# Side-chain replacements in a minibinder against PilT

The target is the bacterial twitching motility protein PilT.

Target sequence: MILADSSIWIDFFKDTNNEKVDALVEYLSRERVISADLVVTEVLQGFRKDSDFLTAVDIFNSIPCHSVLGKEIALKSAENFRSLRKKGITIRKTADMILPTYCIENNIPLLQNDRDFEMIASELDLILL

Starting binder sequence: HEESEEEEESESSESRYERKERIADLLERALKRAEEKGEFDDNYKILKKLLAFVERKLKRFKQ

Modelled complex:
Amino acid sequence: MILADSSIWIDFFKDTNNEKVDALVEYLSRERVISADLVVTEVLQGFRKDSDFLTAVDIFNSIPCHSVLGKEIALKSAENFRSLRKKGITIRKTADMILPTYCIENNIPLLQNDRDFEMIASELDLILL
Amino acid sequence: HEESEEEEESESSESRYERKERIADLLERALKRAEEKGEFDDNYKILKKLLAFVERKLKRFKQ
């Protein structure tokens, strides 16, 4: 099981060539790929045309979606933020700790293309693809 | 990501078309592999819908 981050989906839909978009398609050939409620919102809000939005909604209806927040993950996200800050790593947005914390707590590898996740993984047990 | 498009002065229709063709080909190969394995699961449905999205965009470029 792997979780594909918003940055990968956005790159796919914008036709940005990169190895992580290729990896997404490859993972869809051999792994269970999931999304997250936060990922769904972040990706879908970016569509300007109603027809593209509705098509993207239909695509995401086929992707298993995990609810990644909740009291337990909220508390652990705050703990992780504080731990990173003590080590000199500051993640600028509080919400940016929720998805990686969910992945850590559930041992879910994260397919991503984002420097913040790389910094988190340097100190915490986040598995990056 | 928009940075690669800026390197070519501006988005060219041909460059965007070629990138969409490449992605469609990647998706078609993934679908063929799933069909050869007899795997018609959630991932197969996702791949089919992704390809349909990309093919629709390609058709628009030709119009």
């Amino acid at each position: 099981m792997i979780l594909a981050d918003s940055s990968i989906w956005i790159d796919f839909f914008k036709d940005t060539n990169n190895e992580k978009v290729d990896a997404l398609v490859e993972y869809l050939s051999r792994e269970r790929v999931i999304s997250a409620d936060l990922v769904v919102t972040e990706v879908l809000q970016g569509f300007r045309k109603d027809s593209d939005f509705l098509t993207a909604v239909d695509i995401f209806n086929s992707i298993p979606c995990h609810s990644v927040l909740g009291k337990e993950i909220a508390l652990k996200s705050a703990e992780n933020f504080r731990s990173l800050r003590k080590k000199g790593i500051t993640i600028r947005k509080t919400a940016d700790m929720i998805l990686p914390t969910y992945c850590i707590e559930n041992n879910i590898p994260l397919l991503q293309n984002d420097r913040d996740f790389e910094m988190i993984a340097s100190e915490l047990d986040l598995i990056l693809l | 990501h928009e940075e690669s498009e800026e390197e070519e002065e501006s988005e060219s229709s041909e460059s965007r078309y070629e990138r969409k063709e490449r992605i469609a080909d990647l998706l078609e190969r993934a679908l063929k592999r799933a069909e050869e394995k007899g795997e018609f699961d959630d991932n197969y449905k996702i791949l089919k819908k992704l390809l349909a999205f990309v093919e629709r965009k390609l058709k628009r470029f030709k119009q």

All structures and binding effects described here are predicted by computation and have not been measured.

## The binder's helices and the target's hydrophobic surface

Trial 1 applies Leu26→Trp + Lys49→Leu to the starting binder, and predicted binding is much weaker. Binder Lys49 forms a salt bridge with target Asp58 and hydrogen bonds to that residue's backbone and to Ser62; leucine keeps only the packing against target Ile59. Tryptophan adds contact with target Val25, but binder Arg33 loses its salt bridge to target Glu26. The lost polar contacts are a plausible cause.

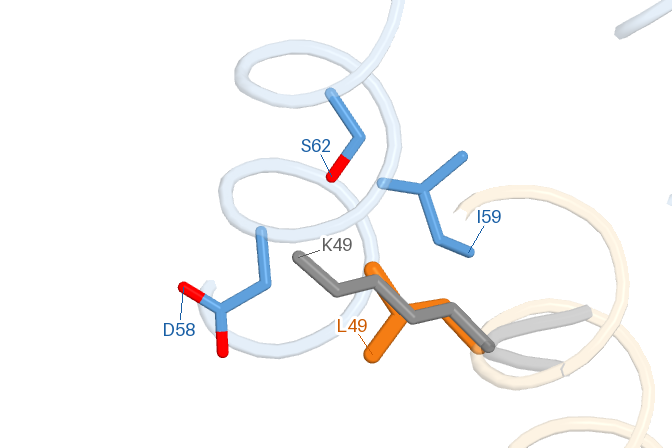
Lys49→Leu beside target Asp58, Ile59 and Ser62, with the old side chain gray, the new one orange and target residues blue. The close-ups each come from a single predicted structure, whose polar contacts are dashed; the text counts only contacts that most of the models share.

In trial 2, Lys20→Val + Leu50→Phe + Arg56→Thr has a negative predicted effect. Valine gives up a salt bridge to target Asp15, and threonine loses hold of target Thr55. Like the leucine it replaces, phenylalanine touches target Trp9, Phe12 and Ile59, but it also reaches Leu28. The binder shifts, perhaps to accommodate the ring.

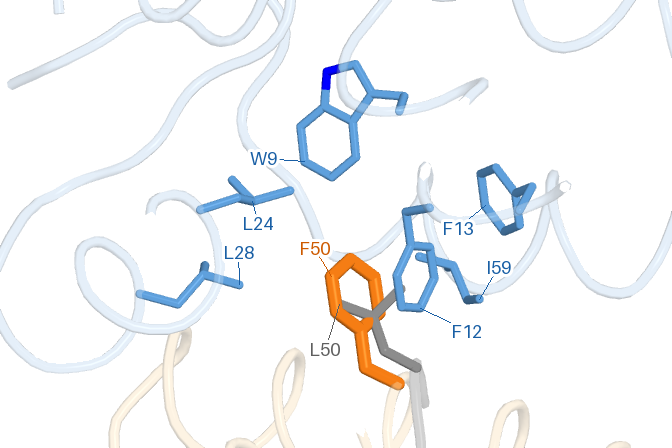
Leu50→Phe among target Trp9, Phe12, Leu28 and Ile59.

Trial 3, Leu26→Arg + Asn43→Trp + Leu47→Phe, leaves predicted binding much weaker, with no reliable binding arrangement. In the running best, binder Asn43 hydrogen-bonds to the backbone of target Leu28 and Glu31, while binder Leu47 rests against Leu28. Bulky rings may not fit this close approach, although the replacement at 26 could also contribute.

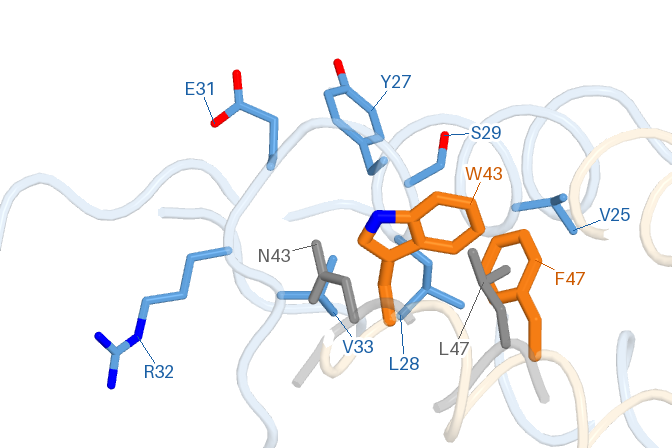
Asn43→Trp + Leu47→Phe near target Leu28, Ser29 and Glu31.

With Arg19→His + Leu50→Ile in trial 4, predicted binding is weaker. The shorter histidine still meets target Asn17 but loses arginine's packing and backbone hydrogen bond at target Asp15. Isoleucine keeps leucine's partners, so the visible loss is mainly at 19, though an effect of its different branching cannot be excluded.

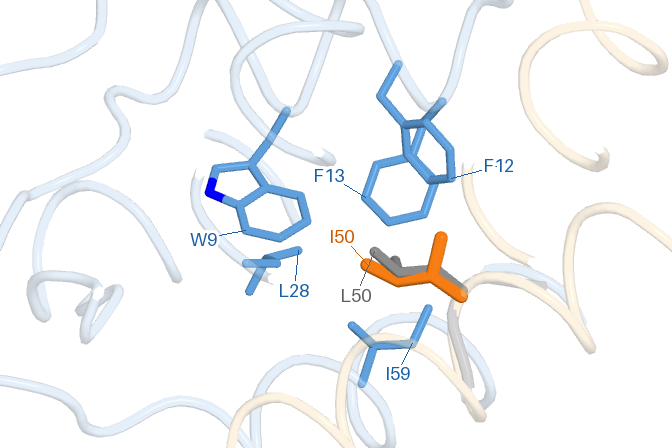
Leu50→Ile beside target Trp9, Phe12 and Ile59.

Trial 5 introduces His1→Asn + Leu27→Ile + Ile46→Val, and predicted binding is essentially unchanged. Binder position 1 has no lasting target contact. Position 27 still meets target Phe12 and Val25, and position 46 still meets target Leu28, Ser62 and Ile63. Both sites appear to accept a similar aliphatic side chain. The starting design remains the running best.

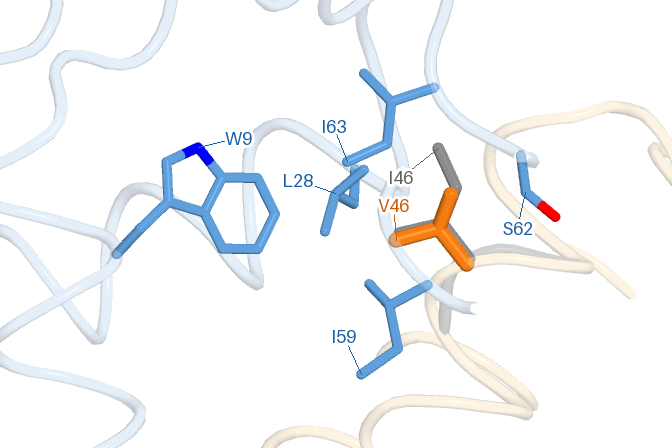
Ile46→Val against target Leu28, Ser62 and Ile63.

The predicted effect of Ala30→Trp + Arg60→Asp in trial 6 is negative. Alanine only grazes the target, whereas tryptophan lies against target Val25, Glu26 and Ser29. Binder Arg33, however, loses its salt bridge to Glu26 and hydrogen bond to Ser29, suggesting that the ring displaces it. Aspartate removes a like-charge approach to target Lys49 but scarcely touches that residue.

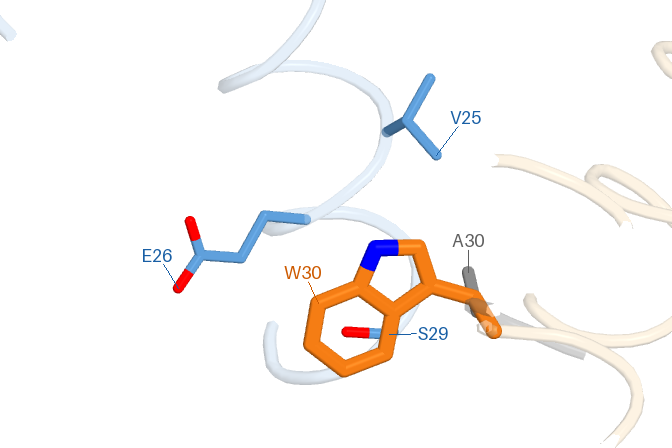
Ala30→Trp next to target Val25, Glu26 and Ser29.

Trial 7 pairs Leu27→Gln + Phe53→Tyr, and predicted binding is much weaker. Glutamine keeps target Val25 but loses Phe12, as does binder Ile23. Tyrosine gains contact with Phe12 and a hydrogen bond to the backbone of target Phe13, while leaving target Thr55. Adding polar groups to this oily surface may cost more than the new bond returns.

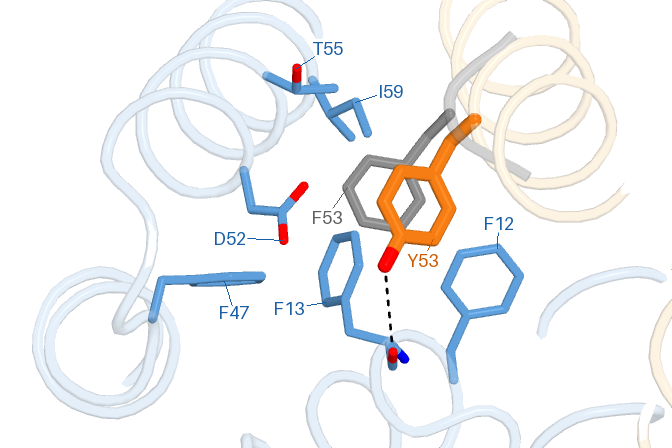
Phe53→Tyr near target Phe12, Phe13 and Thr55.

For Ile23→Ala + Leu27→Tyr + Ile46→Pro in trial 8, the predicted effect is strongly negative, and the binder's placement is uncertain. Alanine shortens a side chain that covers target Phe12, and tyrosine adds bulk beside it. Proline lacks the backbone hydrogen needed for helical bonding and may distort helix 2 where it meets target Leu28 and Ile63.

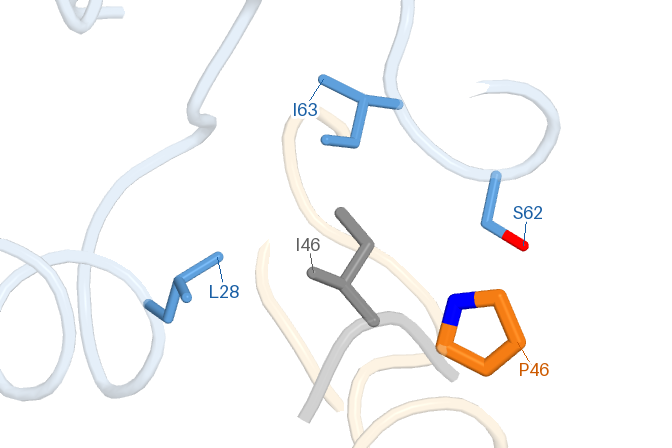
Ile46→Pro, laid onto the earlier design's pose, beside target Leu28, Ser62 and Ile63.

Predicted binding is much weaker with Glu2→Gln + Leu27→Glu + Leu50→Arg in trial 9, which yields no dependable complex. Binder Glu2 is peripheral, but the leucines cover target Trp9, Phe12, Val25 and Ile59 between them. Charges there would have to shed water against nonpolar groups, a likely penalty. The starting design is still the running best.

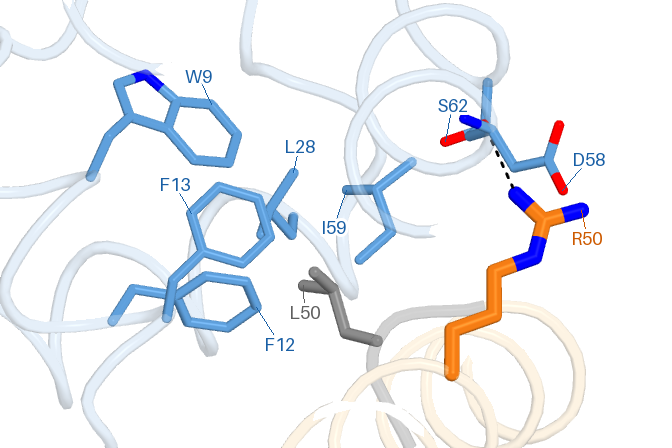
Leu50→Arg facing target Trp9, Phe12 and Ile59.

## Helix 1 and the target from Asp15 to Ser29

Trial 10 makes Lys20→Leu + Arg22→Val, and predicted binding is stronger. Leucine packs against target Asp15 without lysine's salt bridge, and valine gives up arginine's bonds to target Asn17 and Asp22. The binder shifts, and its Arg19 takes over the Asp22 salt bridge while trading a backbone hydrogen bond at Asp15 for bonds at target Thr16 and Asn18. This rearrangement may explain the gain. Both replacements enter the running best.

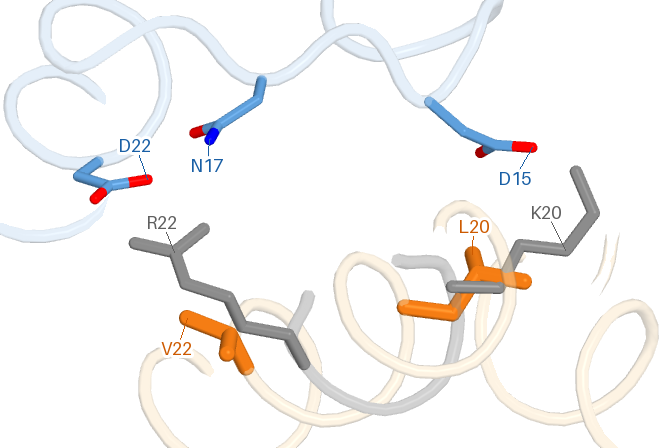
Lys20→Leu + Arg22→Val near target Asp15, Asn17 and Asp22.

In trial 11, Glu7→Gln + Leu26→Met has a neutral predicted effect and is not kept. Binder position 7 makes no lasting target contact, and flexible methionine reproduces leucine's packing against target Asp22 and Val25.

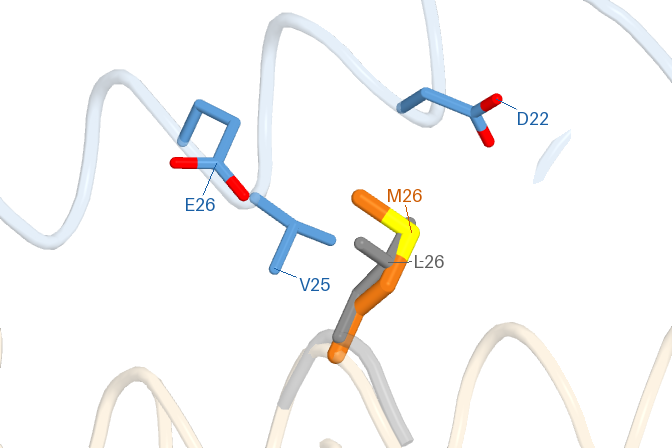
Leu26→Met beside target Asp22, Val25 and Glu26.

Leu26→Phe + Arg33→Lys, in trial 12, makes predicted binding much weaker. Phenylalanine keeps leucine's partners, but lysine retains neither the salt bridge to target Glu26 nor the hydrogen bond to target Ser29. Positive charge alone seems insufficient without arginine's reach and broad bonding group. The ring may also contribute, and binder Arg19 loses its bonds to target Thr16 and Asn18.

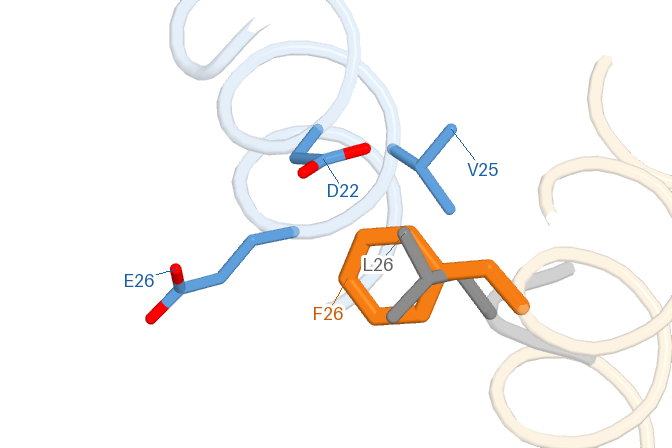
Leu26→Phe against target Asp22, Val25 and Glu26.

Trial 13 tests Leu26→Thr + Lys45→Arg, with a negative predicted effect. Short threonine touches target Val25 but no longer Asp22, and position 45 loses its faint contact with target Ser62. Binder Arg19 loses its bonds to target Thr16, Asn18 and Asp22, returning to the Asp15 backbone. A longer side chain at 26 may help seat helix 1.

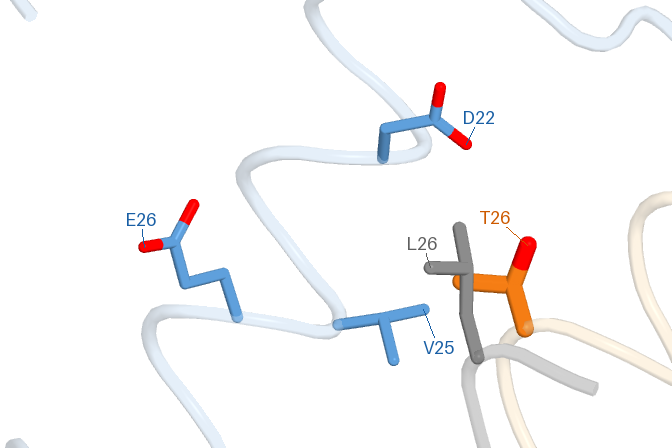
Leu26→Thr near target Asp22, Val25 and Glu26.

## The target's Asp15 loop and Ile63 patch

With Glu7→Gln + Arg16→Asn + Lys57→Arg in trial 14, predicted binding is weaker. Positions 7 and 16 contribute little contact before or after. Arginine keeps lysine's salt bridge to target Asp15 and hydrogen bond to the target Phe13 backbone, but not its packing against Asp15. Binder Phe53 also leaves target Thr55. These small differences do not clearly explain the result.

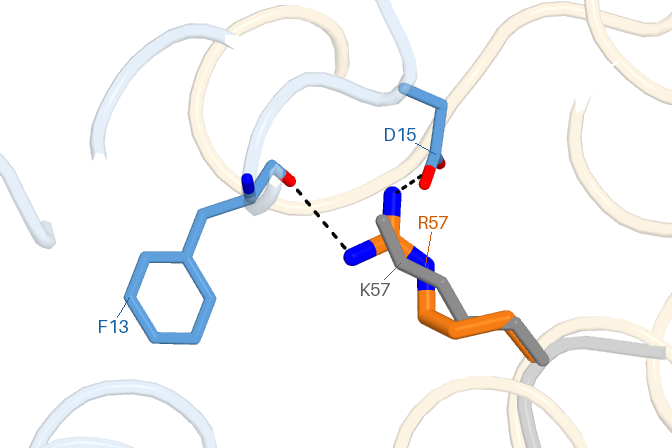
Lys57→Arg beside target Phe13 and Asp15.

Trial 15, Arg16→Ser + Ile46→Leu, leaves predicted binding about the same and is not carried forward. Serine gains a hydrogen bond to target Asp15, while binder Lys57 loses its packing there. Leucine preserves the contacts with target Leu28, Ser62 and Ile63, suggesting that nonpolar character matters more than exact shape at 46.

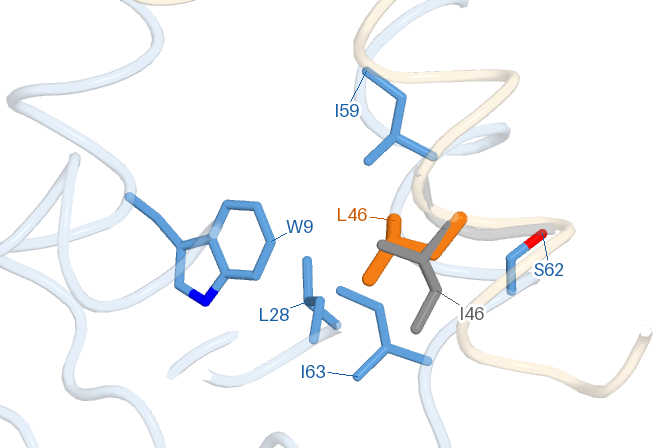
Ile46→Leu against target Leu28, Ser62 and Ile63.

In trial 16, Glu6→Val + Ile46→Asp + Lys57→Leu has a strongly negative predicted effect, with no well-defined complex. Binder Glu6 has no lasting target contact to lose. Aspartate would put a charge against target Leu28 and Ile63, and leucine cannot form lysine's bonds to target Phe13 and Asp15. Either could account for the outcome.

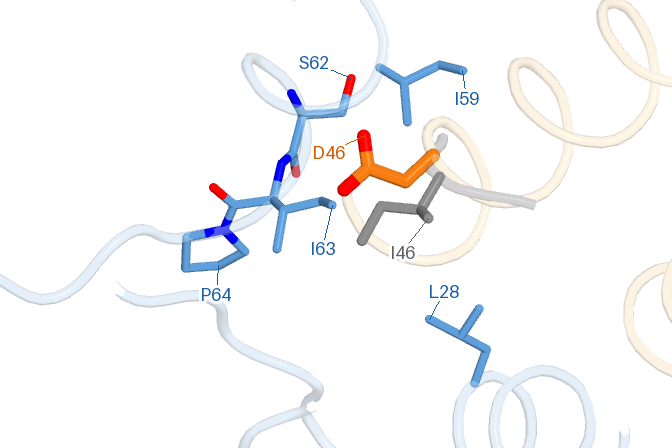
Ile46→Asp, laid onto the earlier design's pose, near target Leu28, Ile63 and Pro64.

## The rim and center of the interface

Trial 17 combines Arg19→Tyr + Val22→Arg + Ala34→Leu, and the predicted effect is positive. Tyrosine lies along target Asp15, Thr16 and Asn17, keeping the backbone hydrogen bond at Thr16. Restored Arg22 bonds to Asn17 and takes back the salt bridge to target Asp22. Leucine reaches target Ser29, which alanine does not, and binder Arg33 and Lys37 gain contacts there. The wider coverage plausibly explains the gain, and all three replacements join the running best.

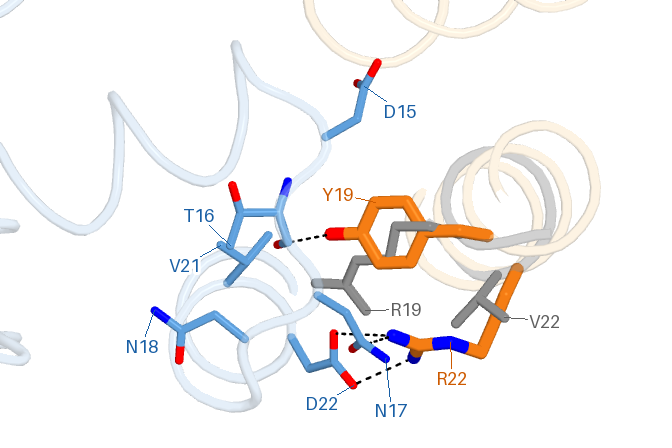
Arg19→Tyr + Val22→Arg along target Asp15, Thr16, Asn17 and Asp22.

Predicted binding is much weaker with Leu20→Gln + Leu50→Phe in trial 18. Glutamine adds a hydrogen bond to target Asp15, and phenylalanine extends leucine's contacts to target Leu24 and Leu28, while binder Asp42 leaves target Pro64. The added contacts do not explain the decline. As in trial 2, the ring at 50 may be too large, though neither trial isolates it.

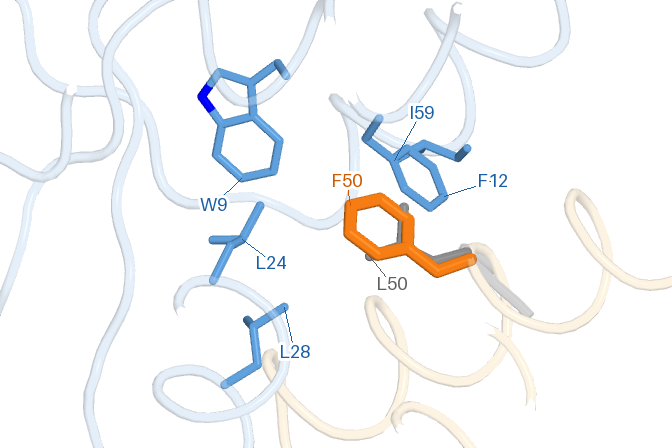
Leu50→Phe among target Trp9, Phe12, Leu24, Leu28 and Ile59.

Trial 19 applies Leu26→Lys + Asp42→Ser, with no appreciable change in predicted binding. Lysine keeps the packing against target Asp22, adds Val25 and forms a salt bridge with target Glu26. Serine retains the contact with target Pro64. The new charge pair may gain little because it competes with water. Neither replacement is kept.

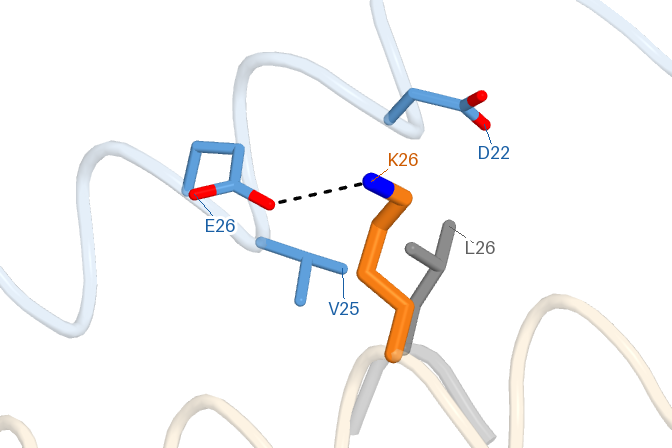
Leu26→Lys beside target Asp22, Val25 and Glu26.

## The interface as a whole

The best design comes from trial 17 and differs from the start by Arg19→Tyr + Lys20→Leu + Ala34→Leu. Its predicted binding is much stronger than the starting design's, and its interface is modelled with confidence.

Final binder sequence: HEESEEEEESESSESRYEYLERIADLLERALKRLEEKGEFDDNYKILKKLLAFVERKLKRFKQ

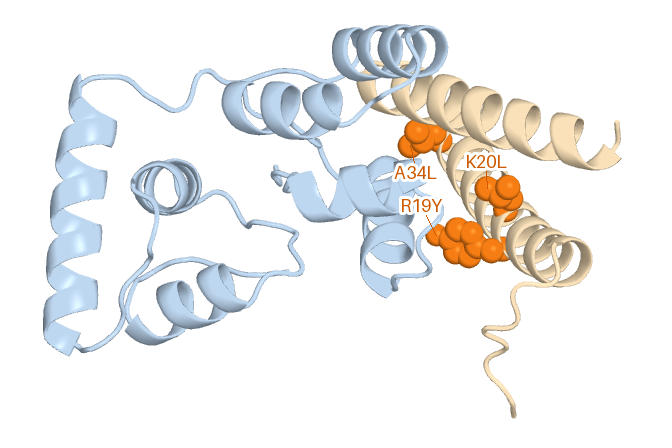
The final complex, with the target pale blue, the binder pale orange and side chains that differ from the start as orange spheres.

Because every trial changes several residues, preferences at single positions are inferences. The predictions favor a hydrophobic center in which binder Leu27, Ile46, Leu47, Leu50, Phe53 and Val54 cover target Trp9, Phe12, Phe13, Val25, Leu28, Ile59 and Ile63. Position 27 accepts leucine or isoleucine, and 46 accepts isoleucine, valine or leucine. At 50, every design that departs from leucine fares worse.

Around that center, the predictions favor polar side chains with specific target partners: Arg22 for Asn17 and Asp22, Arg33 for Ser29, Asn43 for the Leu28 and Glu31 backbone, Lys49 for Asp58 and Ser62, and Lys57 for Phe13 and Asp15. They also favor binder Tyr19 and Leu20 along the target's Asp15 loop, and Leu34 against target Ser29. Binder position 26 tolerates leucine, methionine or lysine.

The predictions argue against charged or polar groups in the center, proline within helix 2, and large rings at binder positions 26, 30, 43, 47 and 50, even where those rings add contact.